# Mutating a nanobody against a DUF1858 domain-containing protein

The target, a DUF1858 domain-containing protein: MIKITSETKLSDILKEYPWLKDELVKISPKFKMLKTPIAKVMMRKVDISKMSKISEIDVNTIITKLNELIESHNNEN

The starting nanobody, numbered sequentially along its chain: QVQLVESGGGLVQAGGSLRLSCAASGSVTSSDPMGWYRQAPGKQRELVAAILSPDVTIYADSVKGRFTLSRDNAKNTVYLQMNSLKPEDTAVYYCNVFKDGLYWGQGTQVTVSS

Backbone model:
């Protein structure tokens, strides 16, 4: 598992866990925009700290929910 | 319901500037992401710039440094200042807002002559 910090880019997370793109809405409905053409630019320019600003969810909560989604996926597969 | 009205397009010489405006009405709020896409003939519609939150604005690499996106929350309006225009910027420019999906304006033509 990669270590996720406030500086981790969304593109790095999705490179390691490509299935997360469909699961990010579980953290915030704001992340539905990843299913639109915005995603291409967003993945290159947005890190966890910016995801926190977009969703209005604090960084530590986003990291915790990401790790929970990754662990849940590994248990199902 | 959401309505978007674009204005400010036109014909301009290369190196020139234009300012596009997009006024949102209906259920749109200042927290809804807004931005601009463009579509040239025979090409797919591409993102130009978007305000994703008050503190997060993104730009396509092809326009970064030349275009500036801003928002007037009192008027629920976004502006695209386009400087150092190139013929490659020629396209129909579409305003958009994201709520639970993307909503589009009718588009405004920008033509940059050499």
């Amino acid at each position: 598992m990669i270590k996720i910090t406030s500086e981790t880019k969304l593109s790095d997370i999705l490179k390691e866990y490509p299935w997360l793109k469909d699961e990010l809405v579980k953290i915030s409905p704001k992340f539905k925009m990843l299913k639109t053409p915005i995603a291409k630019v967003m993945m290159r320019k947005v890190d966890i700290s910016k995801m926190s600003k977009i969703s209005e969810i604090d960084v530590n909560t986003i990291i915790t929910k990401l790790n929970e989604l990754i662990e849940s996926h590994n248990n199902e597969n | 319901q959401v309505q978007l009205v674009e204005s400010g397009g036109g014909l301009v010489q290369a190196g020139g500037s234009l300012r596009l405006s997009c006024a949102a009405s209906g259920s749109v709020t200042s927290s809804d992401p807004m931005g601009w896409y463009r579509q040239a003939p025979g090409k797919q519609r591409e993102l130009v710039a978007a305000i994703l939150s008050p503190d997060v604005t993104i730009y396509a690499d092809s326009v970064k440094g030349r275009f500036t996106l801003s928002r007037d929350n009192a008027k629920n309006t976004v502006y695209l200042q386009m400087n150092s225009l190139k013929p490659e910027d020629t396209a129909v420019y579409y305003c958009n807002v994201f709520k639970d999906g993307l909503y589009w304006g009718q588009g405004t033509q920008v033509t940059v002559s050499s």

Every structure and binding outcome here is computed rather than measured.

## Step 1

Problem: Do the binder mutations Ser53Leu and Phe98His reduce binding to the target?

Solution: Yes, they reduce predicted binding. Originally, Phe98 in CDR3 rests against target Lys32, Met33 and Thr36, while Ser53 in CDR2 grazes target Lys53 and Ile54. The variant cannot be placed reliably, perhaps because histidine covers the Met33 patch poorly. The starting design remains the parent, the best so far, on which the next mutations are made.

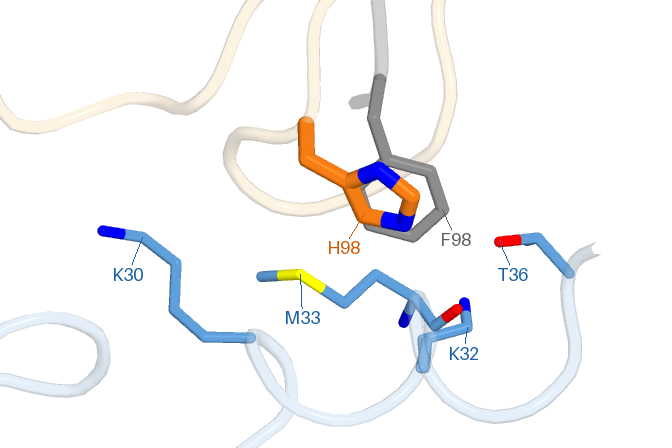
Phe98His beside target Lys32, Met33 and Thr36, with the old side chain gray, the new one orange and target residues blue. These views use one predicted model apiece and draw its polar contacts as dashes; some don't hold up in repeat predictions, and the text doesn't count them.

## Step 2

Problem: Is binding diminished in the variant with Leu52Met, Tyr59Gln and Phe98Lys?

Solution: Yes, predicted binding is greatly diminished. The parent's Leu52 touches target Met33, Met42 and Ile54, and its Tyr59 brushes target Val41 and Lys45. No dependable complex emerges; a lysine replacing Phe98 may be repelled by target Lys32.

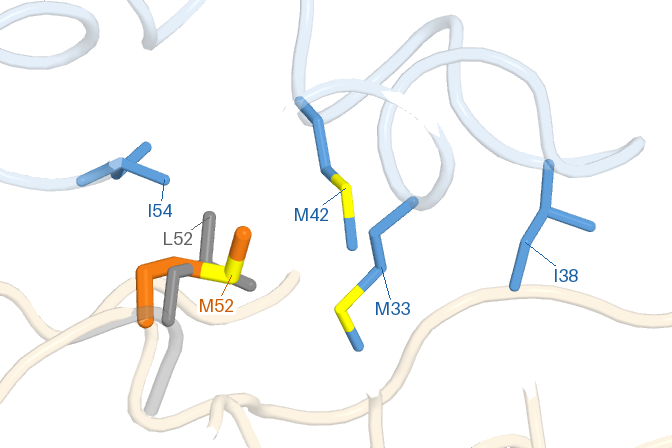
Leu52Met with target Met33, Met42 and Ile54.

## Step 3

Problem: Would the variant with Ser31Lys and Ser53Ala bind more weakly than the parent, or more strongly?

Solution: More strongly, the prediction says. Lys31 in CDR1 keeps the backbone hydrogen bond to target Lys30 and adds a salt bridge to target Glu56. Ala53 settles against target Lys53 and Ile54, which serine only grazed, and binder Asp100 pairs with target Lys32. Either charge pairing or closer packing could explain the gain. This variant becomes the parent.

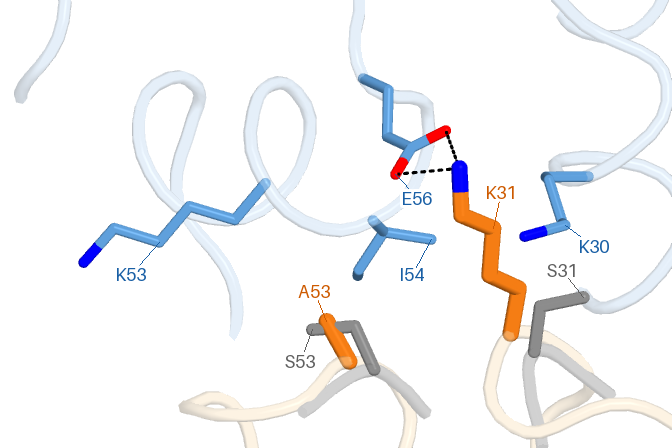
Ser31Lys and Ser53Ala with target Lys30, Lys53, Ile54 and Glu56.

## Step 4

Problem: Would you expect Val56Phe, Asp100Ala and Gly101Thr to help the binder engage the target?

Solution: No, modelled engagement seems unaffected. Val56 touches target Lys50 and Lys53, whereas the larger Phe56 reaches Val46, Lys50 and Ile54. Ala100 gives up the bridge to target Lys32, position 101 makes no lasting contact either way, and binder Leu47, Leu52 and Ala53 lose some packing. Gains and losses may cancel, and the parent stays.

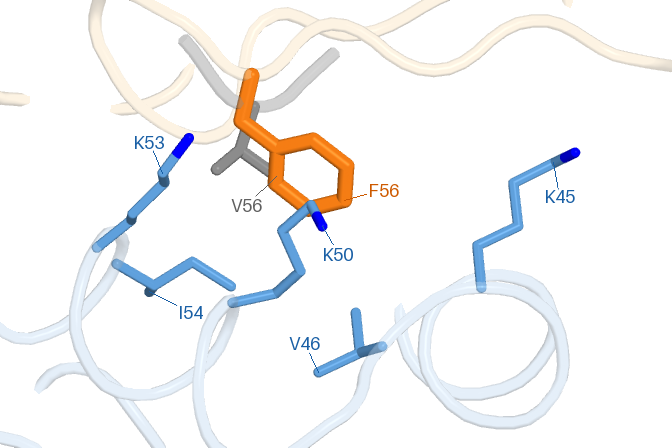
Val56Phe with target Val46, Lys50, Lys53 and Ile54.

## Step 5

Problem: Is it correct that the variant with Asp55Gln, Val56Phe and Ile58Val outperforms the parent?

Solution: Yes, it is predicted to bind better. Phe56 again reaches target Val46, Lys50 and Ile54. Val58 keeps target Val41 and Lys45 but releases Ile38, while binder Leu102 gains target Pro37 and Ile38. This nonpolar packing apparently outweighs the losses, which include salt bridges from binder Asp55 to target Lys53 and binder Asp61 to target Arg44. All three mutations carry forward.

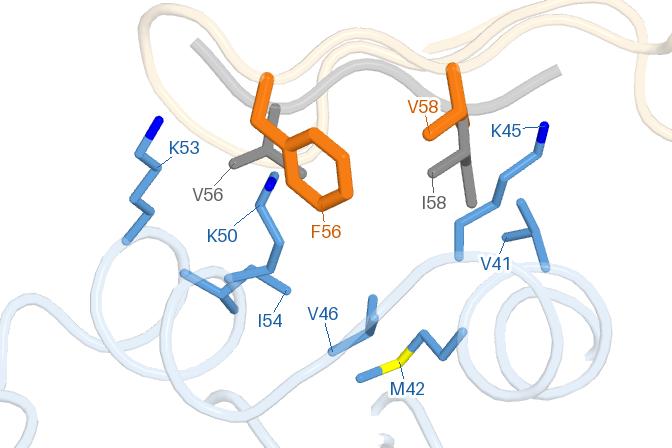
Val56Phe and Ile58Val with target Val41, Lys45, Val46, Lys50 and Ile54.

## Step 6

Problem: Do Val58Trp and Tyr59Gln reduce binding?

Solution: Yes, predicted binding falls sharply, and the binder's placement becomes uncertain. Val58 fits against target Val41 and Lys45, where tryptophan may be too bulky. Tyr59 only skims that lysine, though its mutation could contribute.

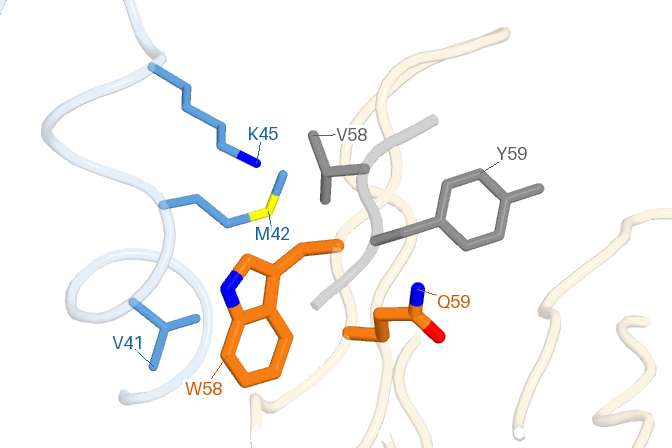
Val58Trp and Tyr59Gln with target Val41, Met42 and Lys45.

## Step 7

Problem: Is binding diminished with Leu52Ile and Phe56Leu?

Solution: Yes, computed binding is much diminished. Ile52 presses on target Met33, Ile38 and Met42, whereas Leu52 made only light contacts. However, Leu56 misses target Val46, binder Val58 loses target Lys45, and binder Leu102 loses target Pro37 and Ile38. A local gain seems to come at the expense of the wider fit.

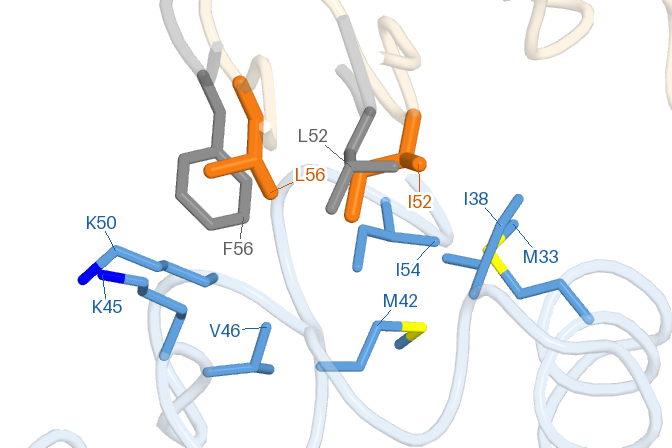
Phe56Leu and Leu52Ile with target Met33, Ile38, Met42, Val46 and Ile54.

## Step 8

Problem: Would Asp100Gly and Leu102Glu make binding weaker or stronger?

Solution: Weaker, by prediction. Gly100 drops the bridge to target Lys32. Leu102 covers target Thr36, Pro37 and Ile38, but Glu102 keeps only Thr36, probably because a carboxylate suits the nonpolar pair poorly. New contacts from binder Leu47 and Leu52 to target Ile38 do not compensate.

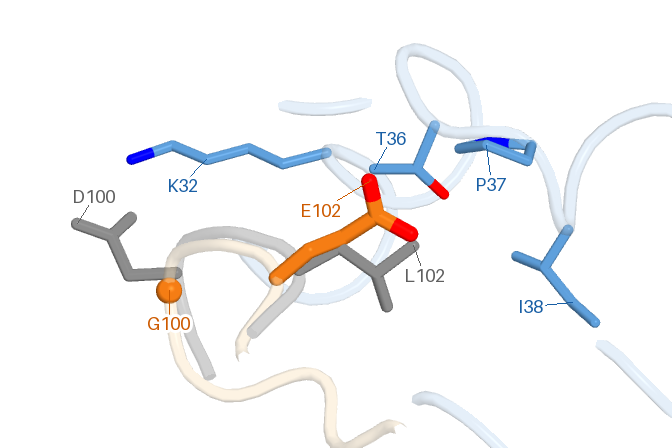
Leu102Glu and Asp100Gly with target Lys32, Thr36, Pro37 and Ile38.

## Step 9

Problem: Would you expect Ala53Glu and Leu102Phe to help engagement?

Solution: No, they are expected to hinder it severely, and no trustworthy arrangement appears. Ala53 lies against target Lys53 and Ile54, and Leu102 against target Thr36 through Ile38. Both replacements are larger, so crowding is plausible at either site.

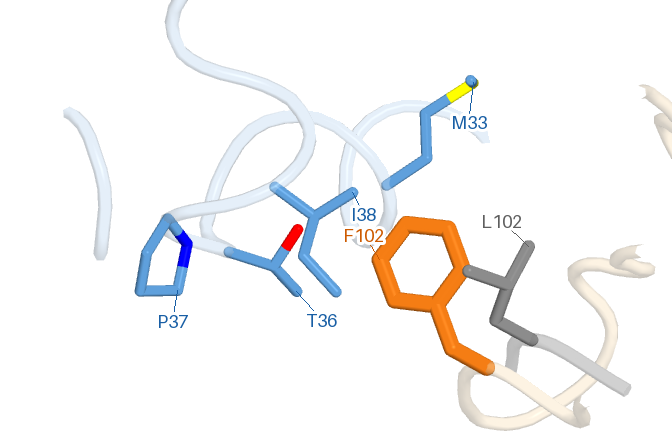
Leu102Phe with target Thr36, Pro37 and Ile38.

## Step 10

Problem: Is it correct that the variant with Leu52Met and Phe56Asp outperforms the parent?

Solution: No, it is predicted to underperform badly, with no clear binding mode. Aspartate might seem a partner for target Lys50, but it probably cannot replace the ring's packing on target Val46 and Ile54. Met52 may share the blame.

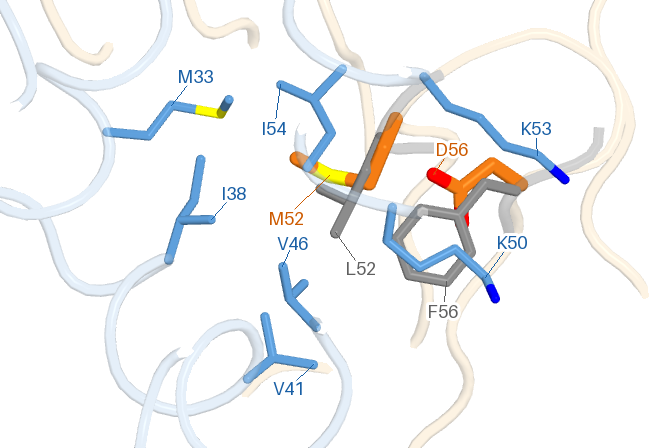
Phe56Asp and Leu52Met, laid onto the parent's pose, with target Val46, Lys50 and Ile54.

## Step 11

Problem: Do Ala53Met, Gln55Tyr and Phe98Glu reduce binding?

Solution: Yes, modelled binding drops steeply, leaving the new contacts unknown. The parent's Gln55 hardly meets the target, but its Phe98 spans target Lys32, Met33, Thr36 and Ile38. Burying a charge there could be costly, as could enlarging Ala53.

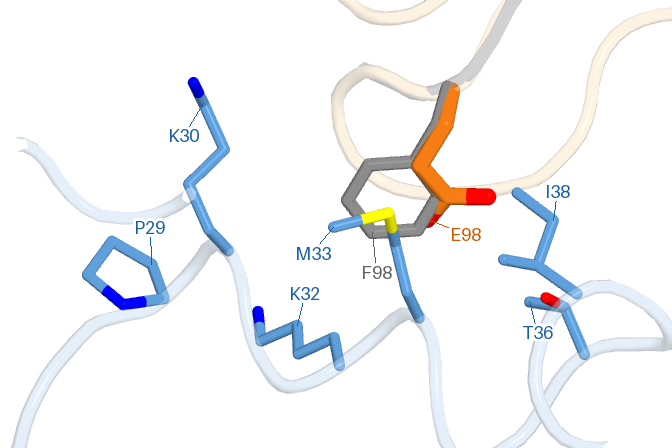
Phe98Glu, laid onto the parent's pose, with target Lys32, Met33, Thr36 and Ile38.

## Step 12

Problem: Is binding diminished with Ala53Met and Phe56Tyr?

Solution: Yes, predicted binding is heavily diminished, and the complex is poorly defined. Ala53 and Phe56 both lean on target Ile54. Methionine's length or tyrosine's hydroxyl may be hard to accommodate around it.

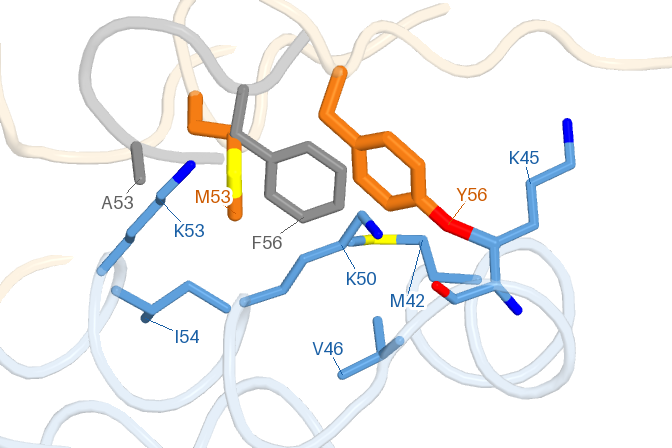
Phe56Tyr and Ala53Met with target Val46, Lys50, Lys53 and Ile54.

## Step 13

Problem: Would Leu52Tyr, Asp100Pro and Leu102His make binding weaker or stronger?

Solution: Far weaker, in a prediction that yields no credible placement. Tyrosine may crowd target Ile38, Val41 and Ile54, which Leu52 just reaches. Proline removes the charge that paired with target Lys32 and may distort CDR3, while histidine brings polarity where Leu102 covered target Pro37 and Ile38.

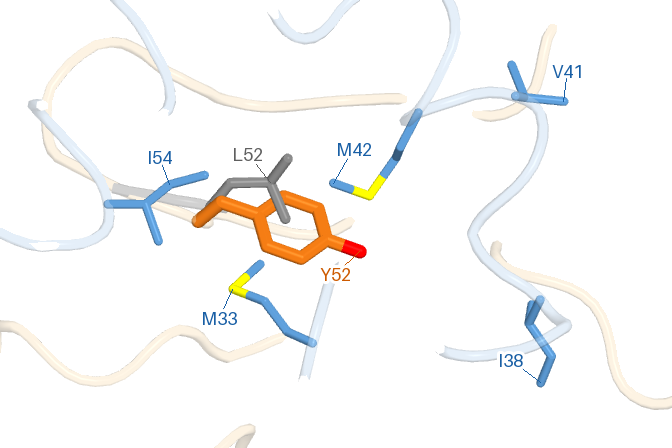
Leu52Tyr with target Ile38, Val41 and Ile54.

## Step 14

Problem: Would you expect Leu52Phe and Phe56His to help engagement?

Solution: No, computed engagement is far poorer, and its geometry is unreliable. Histidine keeps a ring but is a smaller, more polar partner for target Val46 and Ile54. Phenylalanine may also overfill the space beside target Ile38 and Val41.

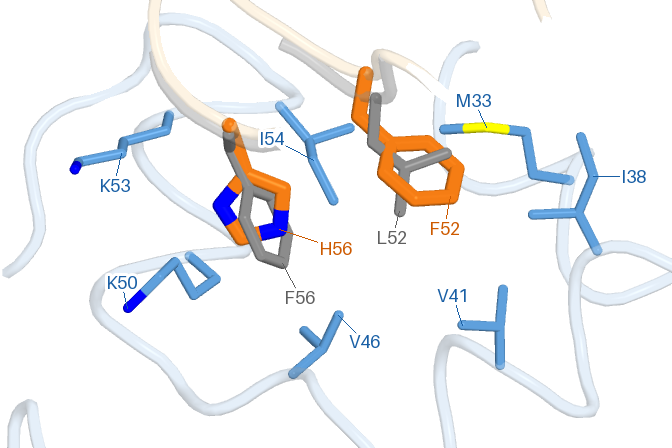
Phe56His and Leu52Phe, laid onto the parent's pose, with target Ile38, Val41, Val46 and Ile54.

## Step 15

Problem: Is it correct that the variant with Leu52Val, Phe56Val and Val58Met outperforms the parent?

Solution: No, its predicted binding falls far short. Val52 meets target Met33, Met42 and Ile54, but Val56 lets go of target Val46 and Ile54. Met58 trades target Val41 and Lys45 for Met42 and Val46. Binder Lys31 also loses its hydrogen bond to target Lys30, suggesting that repacking CDR2 unsettles CDR1.

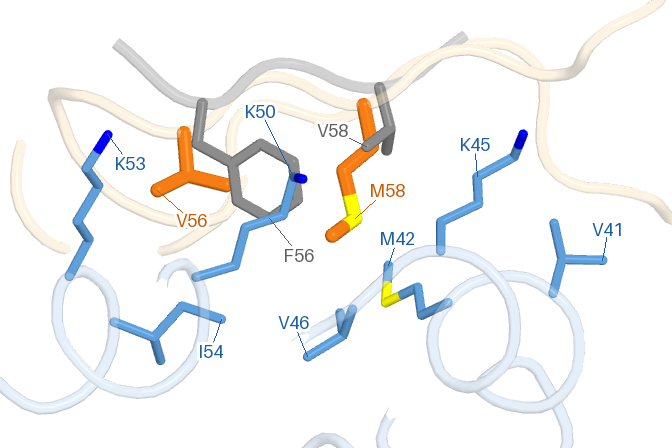
Phe56Val and Val58Met with target Val41, Met42, Val46 and Ile54.

## Step 16

Problem: Do Tyr59Gly and Asp100Ala reduce binding?

Solution: No, they increase predicted binding. Gly59 loses tyrosine's faint touch on target Lys45, and Ala100 merely grazes target Lys32, where aspartate formed a salt bridge. These contacts do not explain the gain. The variant becomes the parent.

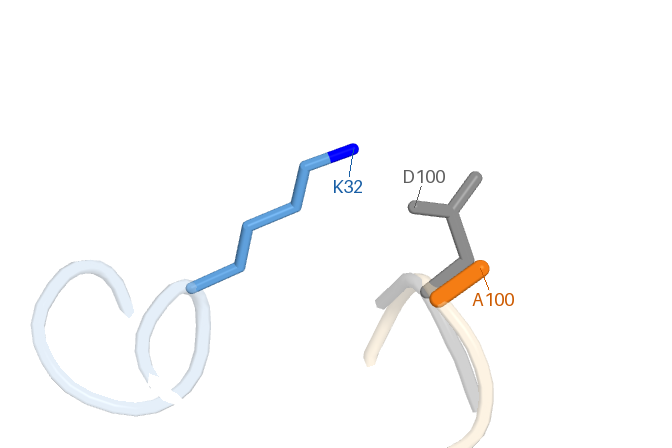
Asp100Ala with target Lys32.

## Step 17

Problem: Is binding diminished with Lys31Gly and Ala53Glu?

Solution: Yes, it is predicted to be far lower, with no settled pose. Glycine cannot keep Lys31's bridge to target Glu56. Glutamate could in principle pair with target Lys53, but may not fit where alanine sits against that lysine and Ile54.

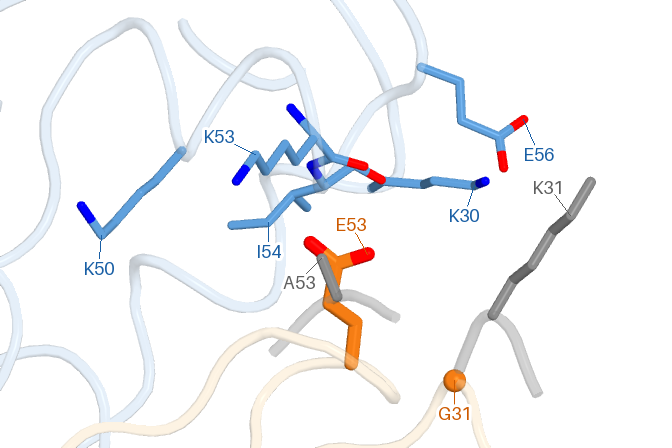
Ala53Glu and Lys31Gly with target Lys30, Lys53, Ile54 and Glu56.

## Step 18

Problem: Would Lys31Asn and Val58Ile make binding weaker or stronger?

Solution: Much weaker, as modelled. Asn31 retains the backbone bond to target Lys30, but offers target Glu56 a hydrogen bond in place of a salt bridge. Binder Ile58 and Leu47 both gain contact with target Ile38. The lost charge is a likely cause, although the larger Ile58 cannot be ruled out.

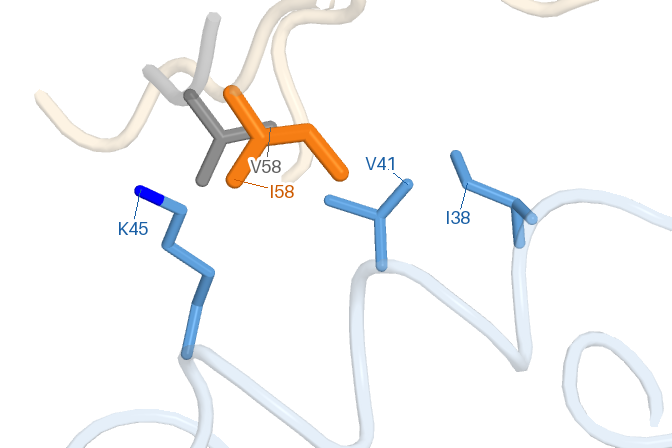
Val58Ile with target Ile38, Val41 and Lys45.

## Step 19

Problem: Would you expect Lys31Ser and Phe56Val to help engagement?

Solution: No, they are predicted to hinder it greatly. Ser31 keeps the backbone bond to target Lys30 but loses Glu56, and Val56 gives up target Lys45 and Val46 while gaining Lys53. Binder Asp61 forms a bridge to target Lys45, apparently too little to replace the lost charge pair and ring.

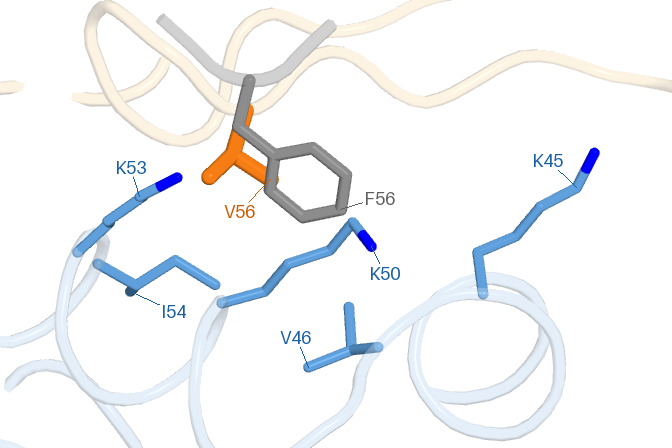
Phe56Val with target Lys45, Val46, Lys50, Lys53 and Ile54.

## What this target wants

The best design comes from step 16 and carries Ser31Lys, Ser53Ala, Asp55Gln, Val56Phe, Ile58Val, Tyr59Gly and Asp100Ala. It is predicted to bind far better than the starting nanobody, with moderate confidence in its interface.

Final sequence: QVQLVESGGGLVQAGGSLRLSCAASGSVTSKDPMGWYRQAPGKQRELVAAILAPQFTVGADSVKGRFTLSRDNAKNTVYLQMNSLKPEDTAVYYCNVFKAGLYWGQGTQVTVSS

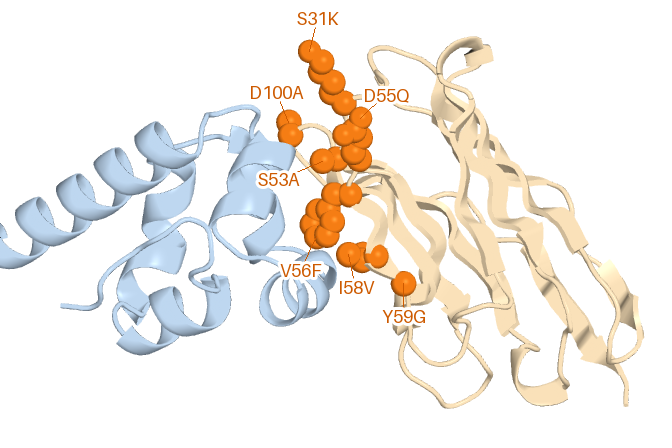
The whole final complex, with the target pale blue, the binder pale orange and side chains that differ from the start as orange spheres.

Because mutations always come in groups, each position's preference is an inference. The predictions favor a positive charge at binder position 31, facing target Glu56, and closely fitted nonpolar side chains in CDR2: leucine at 52 and a small alanine at 53 beside target Ile54, phenylalanine at 56 across target Lys45, Val46, Lys50 and Ile54, and a compact valine at 58 on target Val41 and Lys45. In CDR3 they favor Phe98 over target Met33 and its neighbors, and Leu102 along target Thr36, Pro37 and Ile38.

Although the site is rich in lysine, the salt bridges from binder Asp55 and Asp100 appear dispensable, and the target's lysines seem to serve largely as packing surfaces. The predictions favor designs that avoid removing Lys31's charge, replacing Leu52, adding bulk at binder positions 53 or 58, or putting polar or charged groups at binder positions 56, 98 or 102.